Target, UPF0102 protein COB46_09095 from a Rhodospirillaceae bacterium: MTVSGRAKTSTKKRAQQRGRWAEVLARTMLKLKGHKILAKNYKTKVGEIDIITRKNNVIGFVEVKARRSEREAAEAISQHQKSRIERTAEHFMVHQPEHQNCDMRFDVALVTGPVSIHILYDAWRP

Starting binder, a nanobody (numbered sequentially, without an antibody scheme): QVQLQESGGGLVQAGGSLRLSCAASGNISSIYLMGWYRQAPGKEREFVAAILWDGPTSYADSVKGRFTISRDNAKNTVYLQMNSLKPEDTAVYYCASRLKSYWGQGTQVTVSS

Folding the sequences together gives this model.
């Protein structure tokens, strides 16, 4: 029991740290590519979005996928999760009149290692 | 597929009022945020007002206090009440669901001085 409990705690800690690092890496890469970060960990009662960005007249709603391998990172976002992200994006837009003329885009940041990141722009359309 | 149909445009004197309607049909369960946009000749399209189906609204500064967006969920219709109209409000008005890129064909509003 002690070893099992310790292993559970260590695995959860590693997943949390990997998730936090993946989000930092994703935001850093987006900034380097010229995006302004408008929000991080944007939460509403209908859902949450990891990163919201702006570049030119496009608002990017970014989901960060942090996995140990490319195979795990390639897993598709479920239709349920896409729907929640989409509703959350519309909540963001209704409260941001200065951005209402911008186009909306749904992106994925794939993080498979400490410096392994790929931004999939326009990863799905609603 | 969703179809959006605007109505209610026309010619009105400055200081007057108009109410625009936007009726939605088709797969309307996919519509959550609706907006009104306008485009004057030679100008870029600009945001006017938006409403979530559950109530929250927003307005461009240029129309705040004069225009009111509202909705009738039973009729799948969104309205734009335009009061205290000015000549600079003259434009083609479009309703839209921006998330899925559904746009109406537009209705002309002309405000004479």

The site comprised a helical face of the target, including E86, R87, E90, H91 and V94, and the nearby Q100–F106 stretch and terminal P126. The binder's CDR1 and CDR2 lay against the helix, CDR3 reached from there toward P126, and framework Y37 and F47 met target Q100. All structures and binding outcomes were computed predictions, and none was measured.

For the L33->N/R98->W/L99->H variant, predicted affinity fell sharply relative to the starting design, the first incumbent. No reliable pose emerged. The replacements made polar both leucines, which had lain against target V94 (L33) and M104 and F106 (L99), and removed the arginine salt-bridged to target D103. Any of these could have mattered.

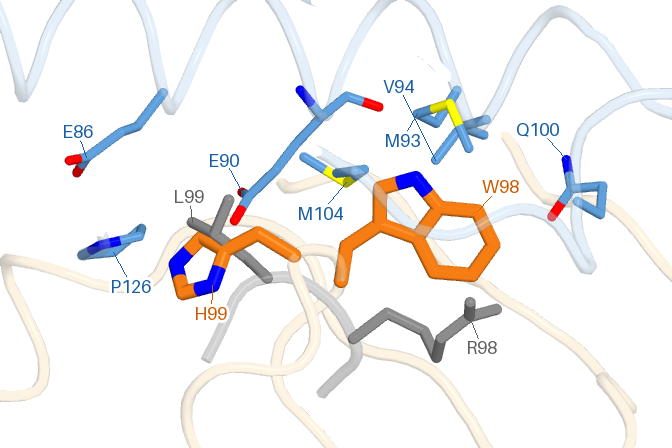
R98->W and L99->H near target E90, Q100 and M104, with old side chains gray, new ones orange and target residues blue. These views use one predicted model apiece and draw its polar contacts as dashes; the text follows the consensus of the predictions, so the two can differ.

With L33->D/A50->W/L99->V introduced, modelled binding weakened. In CDR1, D33 lost contact with target V94 and set a negative charge beside target E90, a plausible penalty. W50 hydrogen-bonded to E90 and V99 kept the leucine's partners, but binder R98 lost its salt bridge.

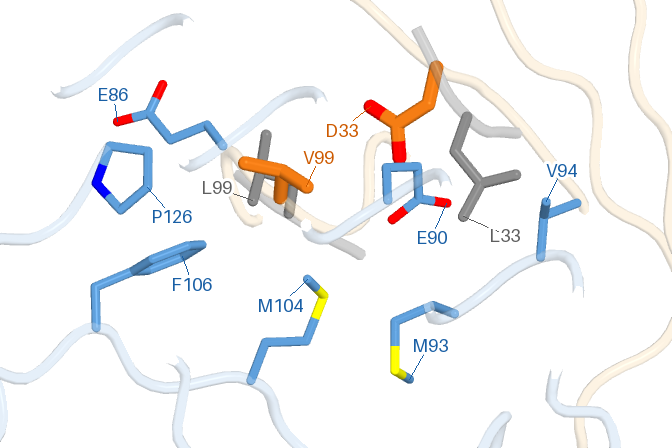
L33->D and L99->V with target E86, E90, V94 and M104.

Predicted affinity (L52->F/S58->D/Y59->P): about level with the incumbent, which stayed. In CDR2, F52 kept target H91 but left E90 and V94. D58 traded hydrogen bonds to target V94 and Q100 for one to H95, perhaps in compensation. Position 59 had hardly been involved.

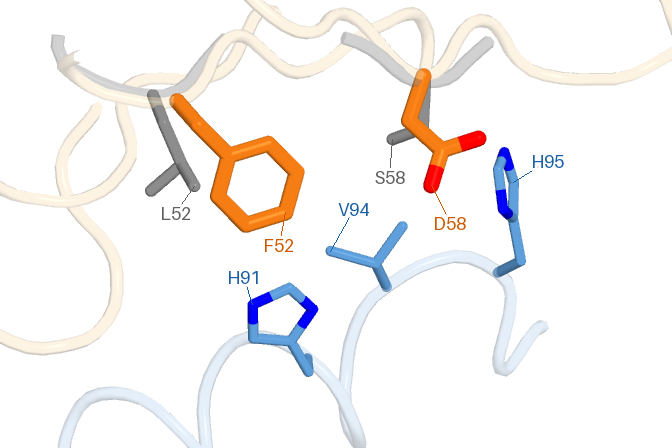
L52->F and S58->D with target H91, V94 and H95, the old binder overlaid on the new pose.

Y32->H/K100->R/S101->R was predicted to strengthen binding, and this variant became the incumbent. H32 kept target R87 but left E90, while R100 stayed against target P126. Where serine had made no lasting contact, R101 hydrogen-bonded to the target M104 backbone, despite the like charge of target R125 nearby. Arginine's longer reach may have helped, though no replacement was isolated.

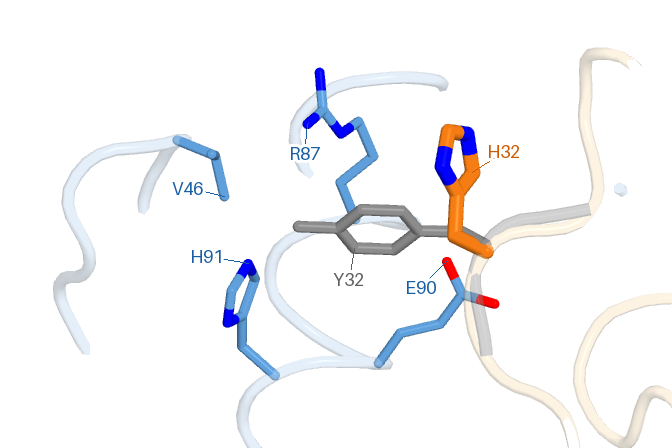
Y32->H with target V46, R87, E90 and H91.

For the L33->F/L52->Y/R101->K variant, computed affinity dropped far below the incumbent's. F33 still met target E90 and V94 but lost the backbone hydrogen bond to E90. Y52 added E90 contact, and K101 bonded to the backbone of target P126 instead of M104. Binder Y37 and R98 lost their bonds to the target backbone around Q100, suggesting a disturbed fit there.

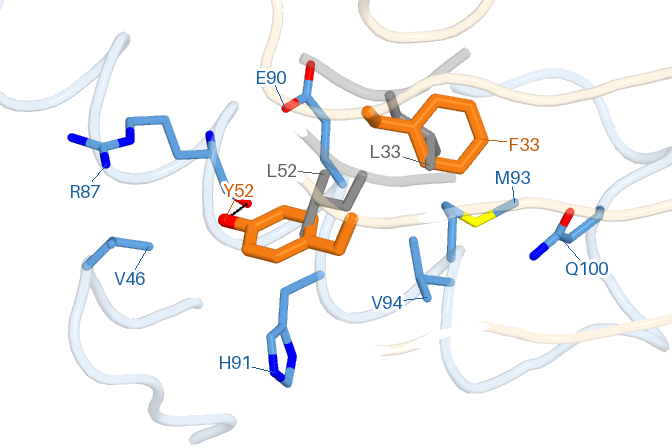
L33->F and L52->Y with target E90, H91 and V94.

When L33->F/P56->F/R98->H was introduced, predicted binding improved, giving a new incumbent. F33 retained target E90 and V94, and F56 extended the proline's V94 contact to H95. Binder A50 and S58 also closed on V94, so better burial of this hydrophobic side chain was a likely benefit. H98 gave up the arginine's salt bridge and its bonds to the target Q100 and C102 backbone, but binder R100 now supplied those backbone bonds.

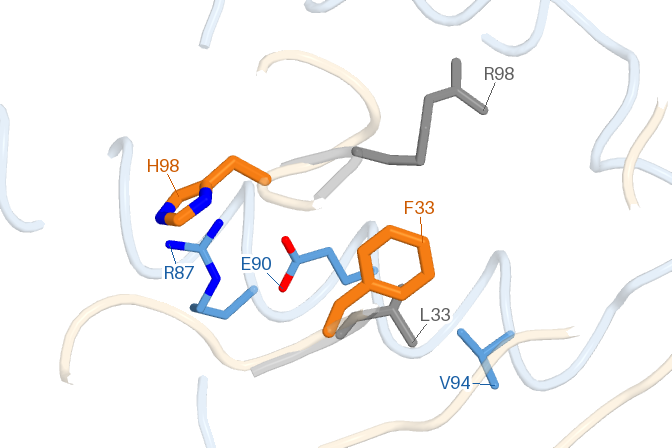
L33->F and R98->H with target R87, E90 and V94, the old binder overlaid on the new pose.

Modelled affinity (H32->Y/F33->L/R100->K): a large decline from the incumbent. Y32 spread from target R87 to V46, E90 and H91, and L33 kept the phenylalanine's partners. K100 held the target Q100 backbone and touched M104, but released C102. Binder A50 left target V94 and L52 left H91, so looser packing along the helix may have outweighed the added contacts.

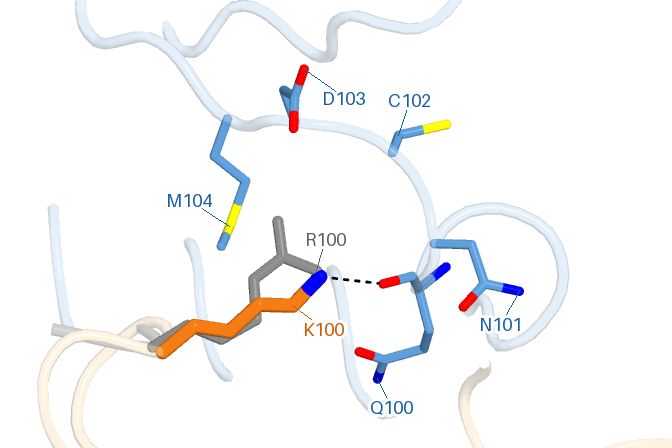
R100->K with the target stretch from Q100 to M104.

H32->Y/W53->S/T57->S strengthened computed binding and was carried forward as the incumbent. Y32 again reached target V46, R87, E90 and H91, this time with binder F33 and R100 in place. Position 53 had no stable target contact before or after, and S57 only grazed target V94. The larger ring at 32 was the most visible explanation, although indirect effects of the CDR2 serines could not be excluded.

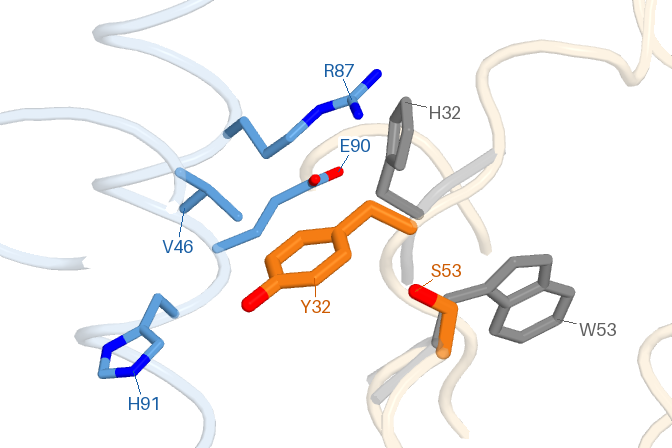
H32->Y and W53->S with target V46, R87, E90 and H91.

For the Y32->F/A50->Q/D54->S variant, predicted affinity fell steeply. F32 kept the tyrosine's partners, and S54 lost only a marginal contact with target K45. Q50 stayed against target V94 and added hydrogen bonds to Q100 and the M93 backbone, while binder S58 lost its V94 packing. Crowding by glutamine was possible, but the contacts did not explain so large a loss.

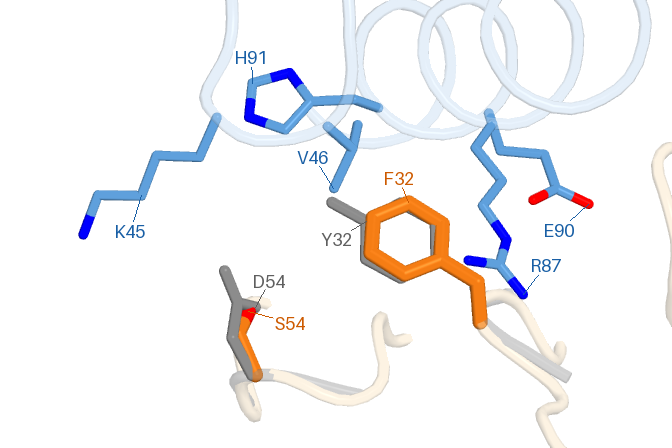
Y32->F and D54->S with target K45, V46, R87 and H91.

Introducing Y32->D/F56->Q/S58->H greatly weakened modelled binding. D32 only brushed target R87, despite their opposite charges, and Q56 lost the ring's packing against target V94 and H95. H58 still touched V94 but no longer hydrogen-bonded to its backbone. The polar replacements apparently could not substitute for aromatic cover of the helix.

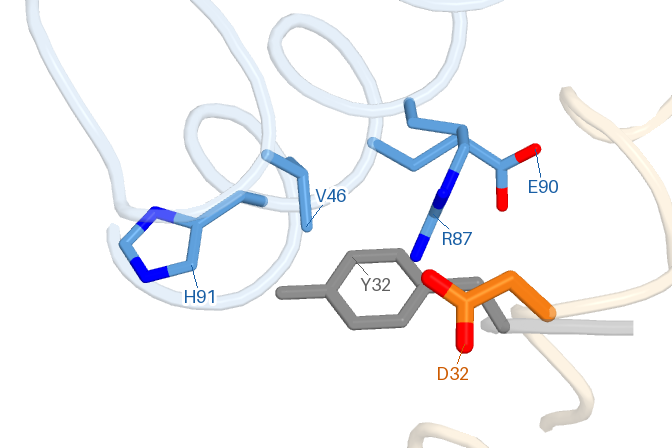
Y32->D with target V46, R87, E90 and H91.

Computed affinity (Y32->W/L52->F/Y59->P): far below the incumbent. W32 gained target E86 but left V46 and H91, F52 exchanged target V94 for E90, and P59 made no steady contact. Binder Y37 also lost its bond to target Q100. The same CDR2 pair had appeared in a neutral variant on the starting design, which tentatively implicated the bulky tryptophan.

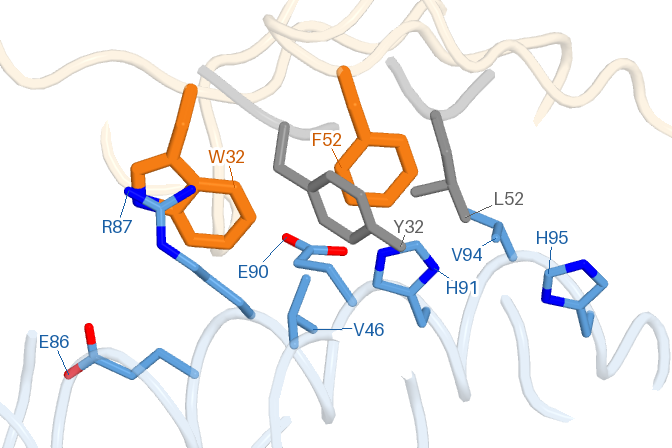
Y32->W and L52->F with target V46, E86, H91 and V94.

F33->L/R100->K/R101->S was predicted to weaken binding. L33 kept target E90 and V94, and K100 preserved the bonds to the target Q100 and C102 backbone. S101, however, seemed too short to replace the arginine, which by now lay against target P126 and bonded to its backbone. Binder F47 and A50 also slipped off target P97 and V94, respectively.

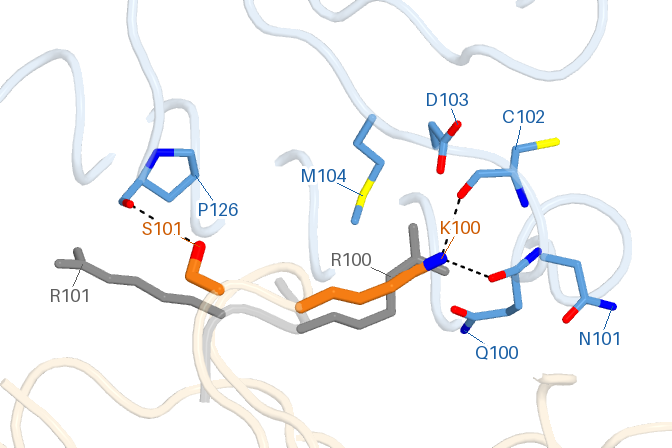
R100->K and R101->S with target Q100, C102, M104 and P126.

For the S30->T/L99->F/R101->P variant, modelled affinity fell markedly. Position 30 lost only a faint contact with target R87. F99 kept target M104 and the backbone bond to E90, but left E86, A89, F106 and P126 for M93 and Q100, as though the ring did not fit the leucine's niche. P101, unable to donate a hydrogen bond, lost target P126 altogether.

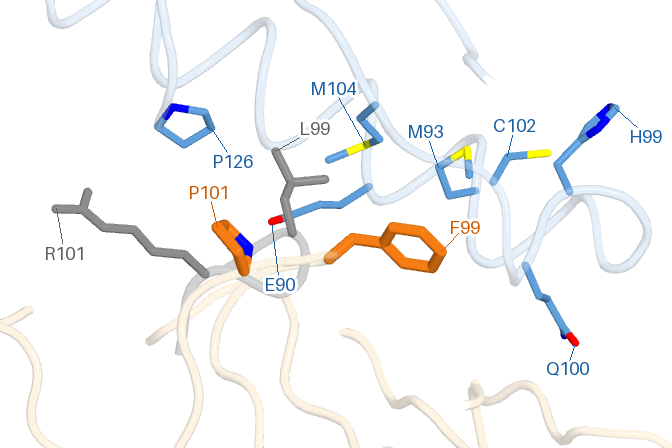
L99->F and R101->P with target M93, Q100, M104 and P126.

With S30->I/Y32->R/S58->G in the binder, predicted binding weakened. I30 made no lasting contact. Of the tyrosine's partners, R32 retained only target R87, where like charges probably repelled. G58, with no side chain, lost the hydrogen bond to target V94 and the contact with P97.

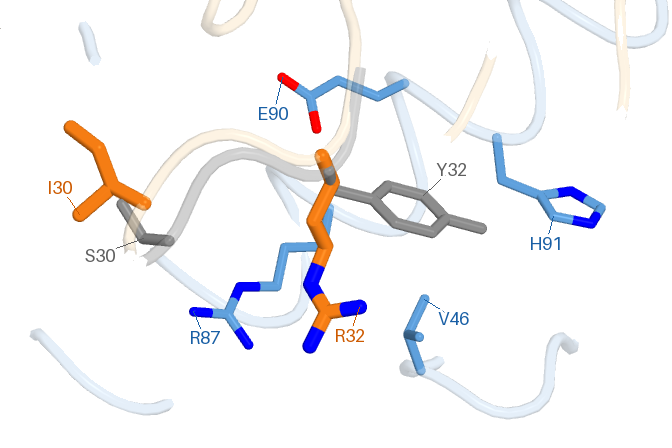
S30->I and Y32->R with target V46, R87, E90 and H91.

Predicted affinity (Y32->N/L52->Y/S58->N): a large decline. N32 exchanged broad ring packing for a hydrogen bond to target E90. Y52 added E90 contact and a bond to the target R87 backbone, while N58 kept target P97 but left V94. The new polar bonds apparently did not repay the lost packing.

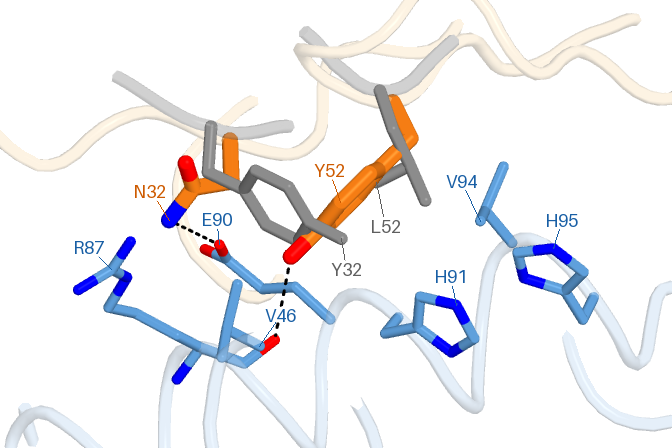
Y32->N and L52->Y with target R87, E90, H91 and V94.

F33->E/Y59->F/R100->K left computed binding about unchanged, and the incumbent stayed. E33 lost target V94 and placed its charge near E90, but gained a backbone hydrogen bond to E90, which may have offset the cost. F59 remained peripheral, and K100 kept the bonds to the target Q100 and C102 backbone. Neither F33 nor R100 thus appeared indispensable.

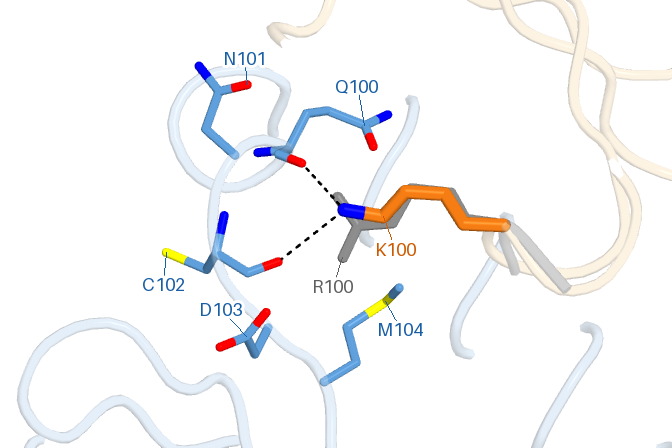
R100->K with target Q100, N101, C102, D103 and M104.

The best design was the incumbent established by H32->Y/W53->S/T57->S. With Y32 restored, it differed from the start by L33->F/W53->S/P56->F/T57->S/R98->H/K100->R/S101->R. It had a confidently modelled interface and was predicted to bind far better than the start.

Final sequence: QVQLQESGGGLVQAGGSLRLSCAASGNISSIYFMGWYRQAPGKEREFVAAILSDGFSSYADSVKGRFTISRDNAKNTVYLQMNSLKPEDTAVYYCASHLRRYWGQGTQVTVSS

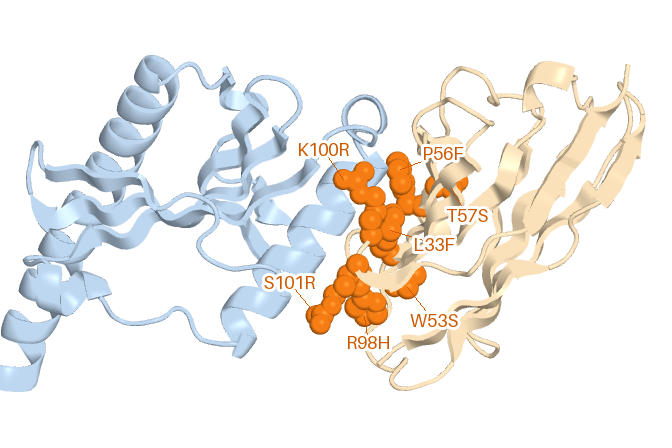
The final complex, with the target pale blue, the binder pale orange and side chains differing from the start as orange spheres.

The predictions favored broad aromatic and hydrophobic cover of the target helix, although replacements were always assessed in groups. Binder Y32 spanned target V46, R87, E90 and H91. Binder F33, A50, L52 and F56 surrounded target V94, with the small S58 bonding to its backbone. In CDR3, the models favored leucine at 99, against target A89, M104 and F106. They also favored long basic side chains for bonding to the target backbone: arginine or possibly lysine at 100 for Q100 and C102, and arginine at 101 for P126. Framework Y37 and F47 held the target's P97–N101 edge, whereas the original salt bridge to target D103 appeared dispensable.

The predictions disfavored variants with charged residues, asparagine or tryptophan at binder 32, larger residues at 50, tyrosine at 52, rings at 99, or serine or proline at 101. Added hydrogen bonds generally did not rescue variants that lost packing around target V94.